The target, a virulence factor from Macrococcus: MHEVCYAGSSNGGYPGIKAKEDRIQQALNDAKKAEQAFNEAYRMTKELVSFIEGSEWHGEYKESVYNMINIMASFQGDLNGAISEHVEAIDALYQSLSEYDALSITQAVRGVNV

The starting design, a 68-residue minibinder: LLEQVRFLISSLENLISIVKKSIKEDEAAGPPDAEGSIKDQKIVLRRLRKIKNFDVSVAESIEAELNA

Co-folded model of the target and the binder:
Amino acid sequence: MHEVCYAGSSNGGYPGIKAKEDRIQQALNDAKKAEQAFNEAYRMTKELVSFIEGSEWHGEYKESVYNMINIMASFQGDLNGAISEHVEAIDALYQSLSEYDALSITQAVRGVNV
Amino acid sequence: LLEQVRFLISSLENLISIVKKSIKEDEAAGPPDAEGSIKDQKIVLRRLRKIKNFDVSVAESIEAELNA
Repeated sequence: MHEVCYAGSSNGGYPGIKAKEDRIQQALNDAKKAEQAFNEAYRMTKELVSFIEGSEWHGEYKESVYNMINIMASFQGDLNGAISEHVEAIDALYQSLSEYDALSITQAVRGVNV
Repeated sequence: LLEQVRFLISSLENLISIVKKSIKEDEAAGPPDAEGSIKDQKIVLRRLRKIKNFDVSVAESIEAELNA
């Protein structure tokens, strides 16, 4: 028999709040994956600039690609901050929702104990 | 943010095309002493493709986030 006032949540919380937390946690995981892949791409781009600089490749194609990759690396550097802020914003939202959920469980428990 | 990542992917596709053209022209020109340059260009091409694959993964992860 299920207890209605404490409906089977191992972490506590109301079912609607738990569903929102799960969706935000999934978004956080996806955002972290995006950040990790972006950081790898950015590192590899910077390494590629250095590789081309030291390479035996010469000519107008080389200069064009080198200049374009440098512009791309600068753009990635600017975007890196935005990606980190995006992850931090989702993390902060998740932490705020988890804290609210804990408070809601605490108040529900006090009401039941009366 | 997704739009900027898609711009990066398009830029990488353009870069890959330019490097492929450079390799093809240097191979067609045919001097044996260009072998080191062609080798280095093939390394560049390989690395550009790998960078593009990471940026595609970024776009896919952001798209998954938006659909969550």

The site was a long, mostly helical surface. Binder helix 1 lay along target Y61, V65, M68, M72, F75 and L79, a largely hydrophobic strip. Helix 2 ran from the target's E56 and W57 loop, across its F51, L48 and M44, to an alanine-rich stretch near its D30 and H86. All structures and outcomes here were computed, with no experiment behind them. Mutations always refer to the binder, and each mutant was compared with the parent sequence, the best design up to that point.

Q4F+L8W+L48Y+E65S left predicted affinity far below that of the parent sequence. W8 added target L79 to the leucine's contacts, Y48 reached target V65 and I69, and S65 kept the hydrogen bond to target H86. However, binder positions 4 and 7 lost target F75, and L15 and I18 each lost some packing. The bulky rings may have displaced helix 1.

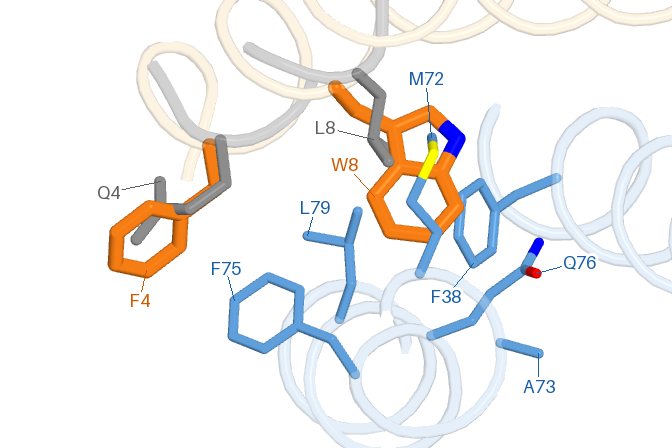
L8W and Q4F, with old side chains gray and new ones orange, near target M72, F75, Q76 and L79 in blue. These views use one predicted model apiece and draw its polar contacts as dashes; the text goes by what most predictions agree on, which may be fewer bonds.

For the I43P+K50L+F54Y+E65D mutant, the modelled strength of binding shrank sharply. P43 still met target F51, and L50 target M44, but Y54 lost target A41, while D65 traded target A27 for I90. Proline lacks the backbone NH that a helix relies on, making it a plausible, though unproven, cause.

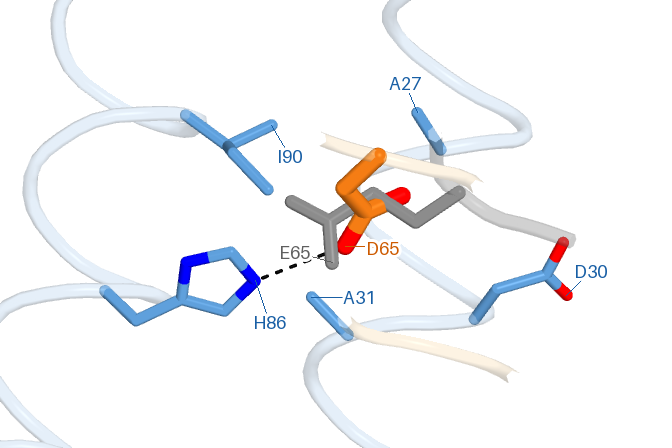
E65D beside target A27, H86 and I90.

Given S61N+A64Y, expected binding was essentially unaltered. N61 lay against target K33 and A34 as serine had, while Y64 only grazed target D30, where alanine had packed. The added ring apparently found no useful surface.

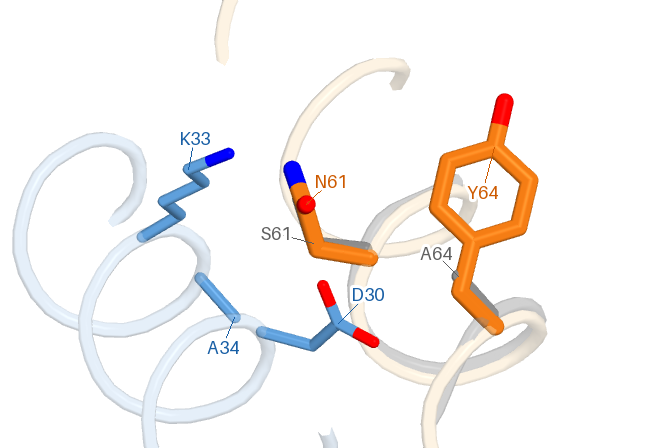
S61N and A64Y with target D30, K33 and A34.

With D55T+A68N, predicted affinity improved, and this mutant became the parent sequence. Binder A68 had scarcely reached target R23 and Q26, whereas N68 settled against Q26. Binder D55 had skimmed target F38, A41 and Q76, and T55 brushed only A41. Either a polar contact at the terminus or the removal of a charge near hydrophobic residues could have helped.

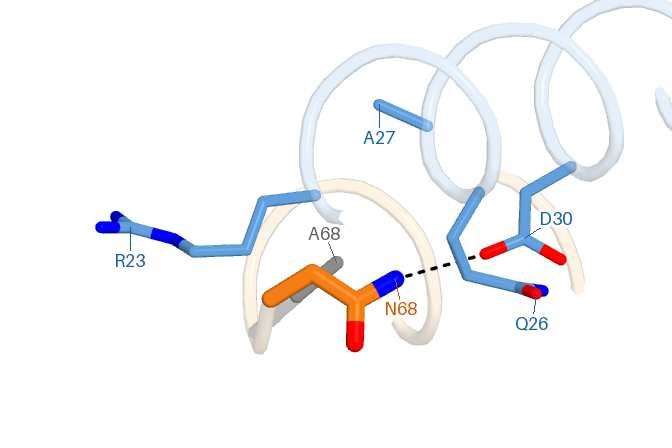
A68N near target R23, Q26 and D30.

For V19L+K21H+E25R+I51F, computed binding weakened. L19 gained target W57 and F51 gained target M72, but H21 drew away from target Y61, and R25 lacked the glutamate's hydrogen bond to it. Binder K50, V58 and S61 also shed contacts, suggesting that the larger residue at 51 shifted helix 2.

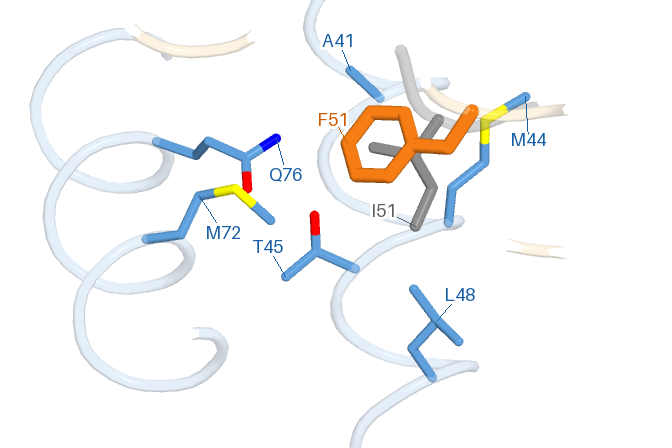
I51F among target A41, M44, T45 and M72.

Given N14L+D40L+F54L+A64H, binding was expected to stay about level. L14 rested on target M68, and H64 formed a hydrogen bond to target D30. L40 removed a negative charge beside target E56 but gave up the hydrogen bond to its backbone, and L54 lost target A37 and M44. Gains and losses may have cancelled.

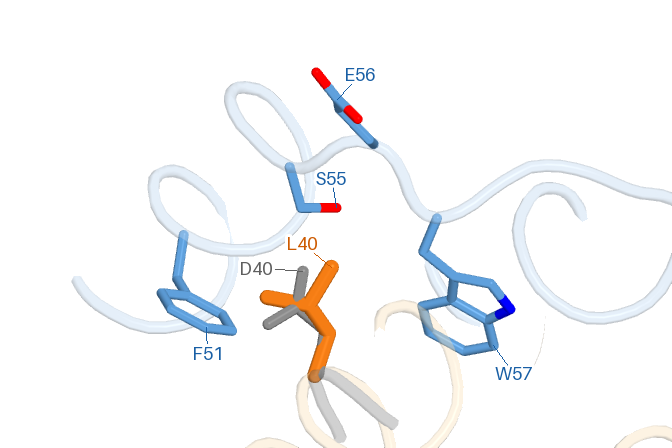
D40L beside target F51, S55 and E56.

L1Y+K21R+E25Y+L48M diminished predicted affinity. Each new side chain kept its predecessor's partners, but Y25 made no hydrogen bond to target Y61, and binder L15 lost target I69 and M72. Looser packing in the middle of helix 1 was one possible explanation.

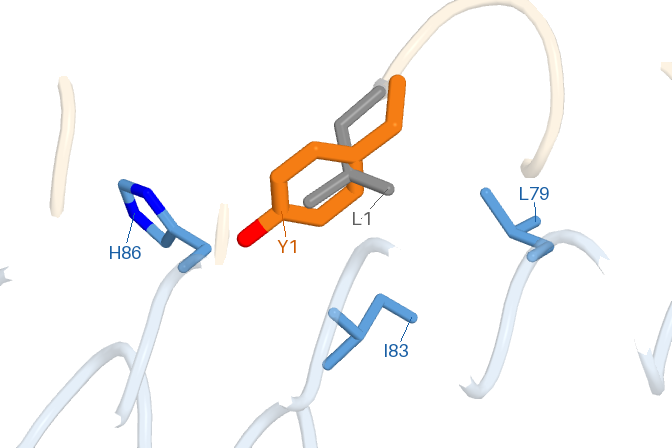
L1Y against target L79, I83 and H86.

For E25Q+I43Y+V44T+I62V, the modelled strength of binding persisted. Y43 stayed on target F51 while T44 and R47 left it, and V62 remained at the fringe of target A34. Q25 hardly met target Y61, so the glutamate's hydrogen bond appeared dispensable, at least in this combination.

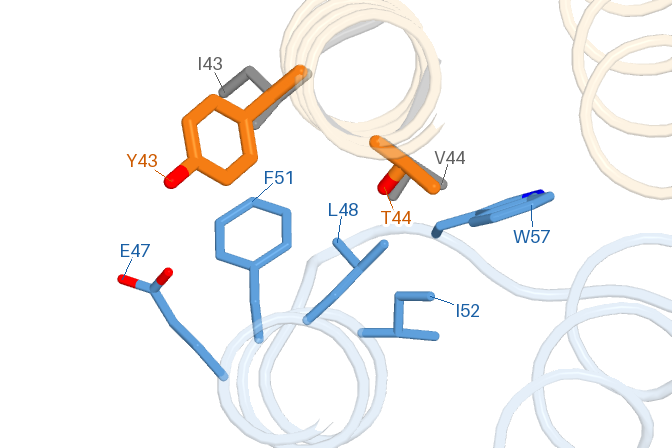
V44T and I43Y near target L48, F51, I52 and W57.

Given K21I+S61K, expected binding changed little. I21 leaned on target Y61 as lysine had, consistent with a contact that needed no charge. K61 added target D30 to the serine's partners, but bringing opposite charges together gave no evident benefit.

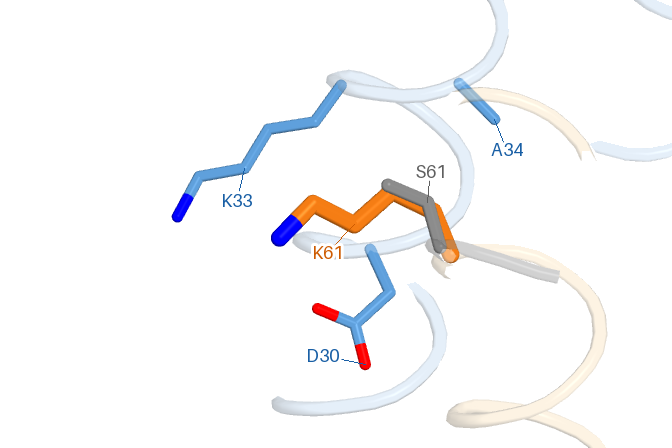
S61K with target D30, K33 and A34.

With N14R+D40E, predicted affinity was retained. R14 made firmer contact with target M68 than asparagine had. E40 preserved both the hydrogen bond to the backbone of target E56 and the like charge near its side chain, presumably leaving the same compromise in place.

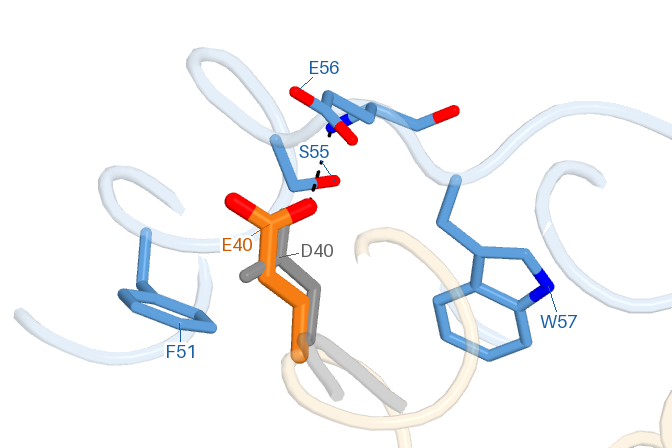
D40E beside target F51, S55, E56 and W57.

For E25L+D40L+T55D+S61L, the computed strength of binding fell. L25 and L40 kept their packing but forfeited hydrogen bonds to target Y61 and E56, respectively, and D55 returned a charge to the vicinity of target F38. L61 added target D30. Since D40L had appeared in a neutral mutant, it seemed unlikely to explain the decline alone.

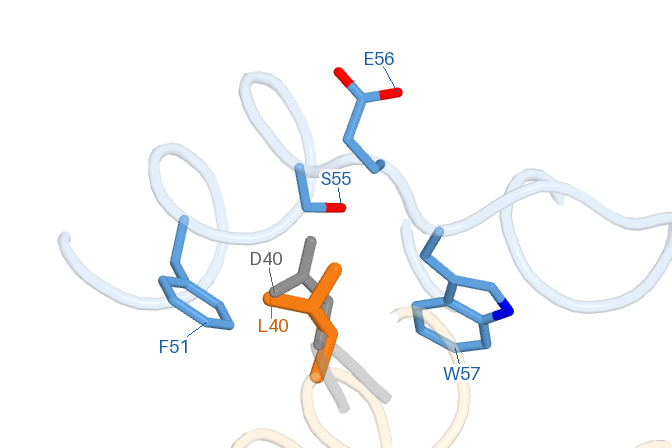
D40L near target S55, E56 and W57.

Given E25D+S61A, binding was predicted to be much the same. The shorter D25 still hydrogen-bonded to target Y61, although binder I18 lost touch with that ring. A61 kept target K33 and A34, suggesting that the serine hydroxyl contributed little.

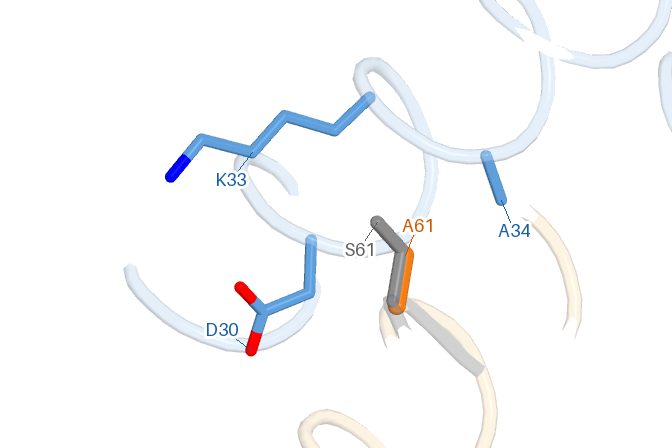
S61A next to target D30, K33 and A34.

A34L+V44I+K50V+S61A preserved modelled affinity. I44 occupied the valine's patch of target L48, F51, I52 and W57, as suited a similar branched side chain. V50 and A61 kept the old contacts, and binder position 34 had no stable target partner before or after.

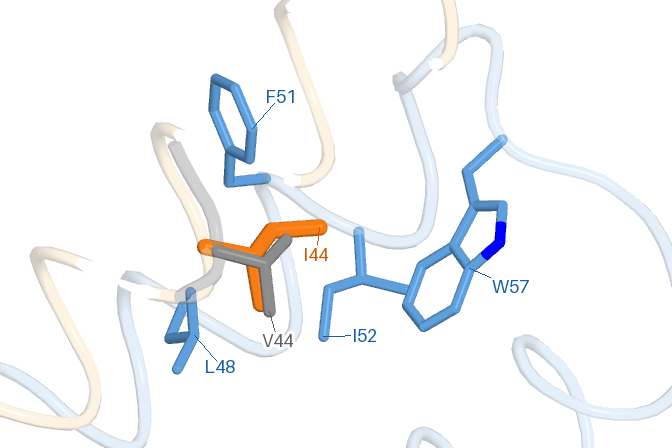
V44I among target L48, F51, I52 and W57.

For L8I+E65K, predicted binding weakened. I8 exchanged target Q76 for F38. K65 still hydrogen-bonded to target H86 but no longer packed against it or target A27, and binder S61 lost target K33 and A34. The charge reversal may have loosened the end of helix 2, though neither mutation was tested alone.

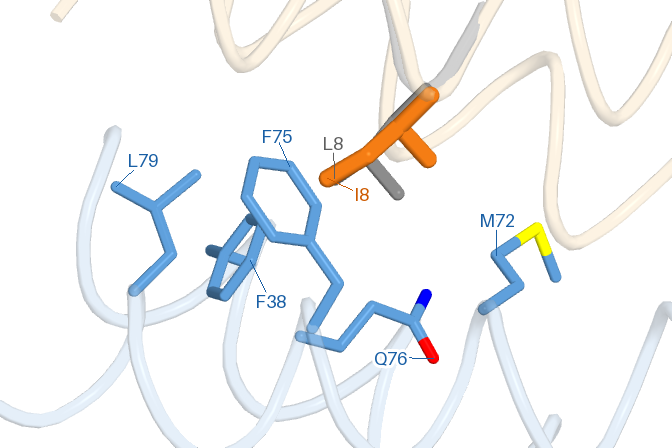
L8I near target F38, M72, F75 and Q76.

Given K21L+Q41F+I51H+V58L, expected binding was greatly diminished. In the parent sequence, binder I51 had covered target A41, M44 and T45, and V58 target A34, A37 and F38. The mutant could not be placed reliably on the target, so no new contacts could explain the result. A polar histidine on that mostly nonpolar patch was one suspect.

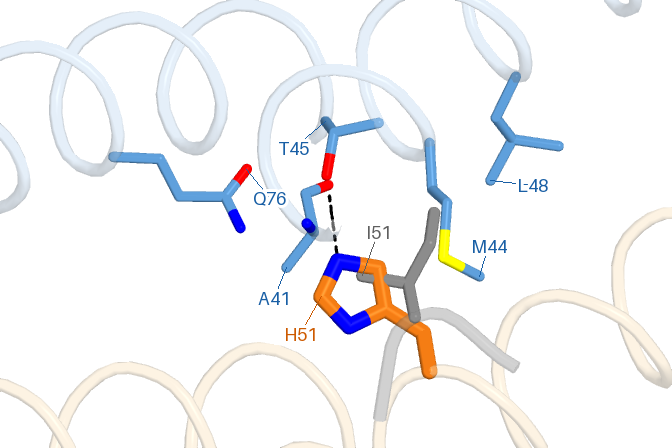
I51H with target A41, M44 and T45.

L8I+S11T+F54L+V58T improved predicted affinity and became the parent sequence. I8 added target F38 while keeping target M72, F75 and Q76. T11 reached target M72, where serine had made no lasting contact. T58 lost target A37 but kept target A34 and F38 and hydrogen-bonded to the latter's backbone. L54 again gave up target A37 and M44. Compact branched side chains seemed to fit well around target F38 and M72, although no single mutation could be credited.

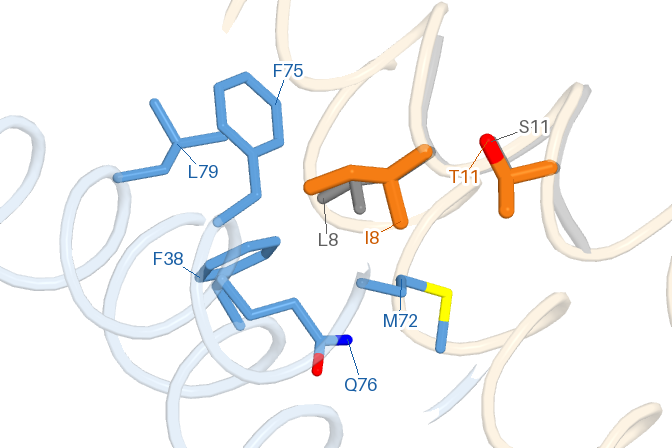
L8I and S11T near target F38, M72, F75 and Q76.

The best design overall carried L8I+S11T+F54L+D55T+V58T+A68N: LLEQVRFIISTLENLISIVKKSIKEDEAAGPPDAEGSIKDQKIVLRRLRKIKNLTVSTAESIEAELNN

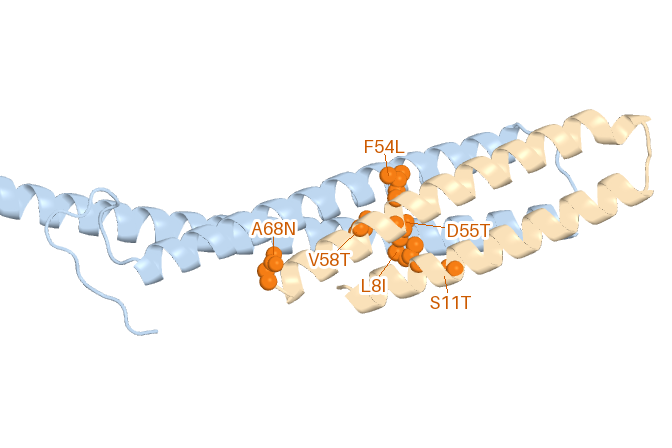
The final complex, with the target pale blue, the binder pale orange and side chains changed from the start as orange spheres.

For this target, the predictions favored a binder built around aliphatic packing. On helix 1, L1 met target L79, I83 and H86, while I8, L12, L15 and I18 followed the strip from target F75 to Y61. On helix 2, valine or isoleucine at 44 fitted beside target F51 and W57, binder L48 met target L48, and I51 covered target M44 and T45. The favored refinements were modest and came in groups: isoleucine at 8 with threonines at 11 and 58 and leucine at 54, and an uncharged residue at 55 with asparagine at 68, which hydrogen-bonded to target D30 in the final complex.

At the edges, the predictions favored keeping glutamate at binder position 65 near target H86, and glutamate, aspartate or glutamine at 25 near target Y61. Binder positions 14, 61 and 64 tolerated varied chemistry without evident gain. The changes to avoid, each judged only alongside other mutations, were rings at 8, 48 or 51, proline within helix 2, and replacement of E65.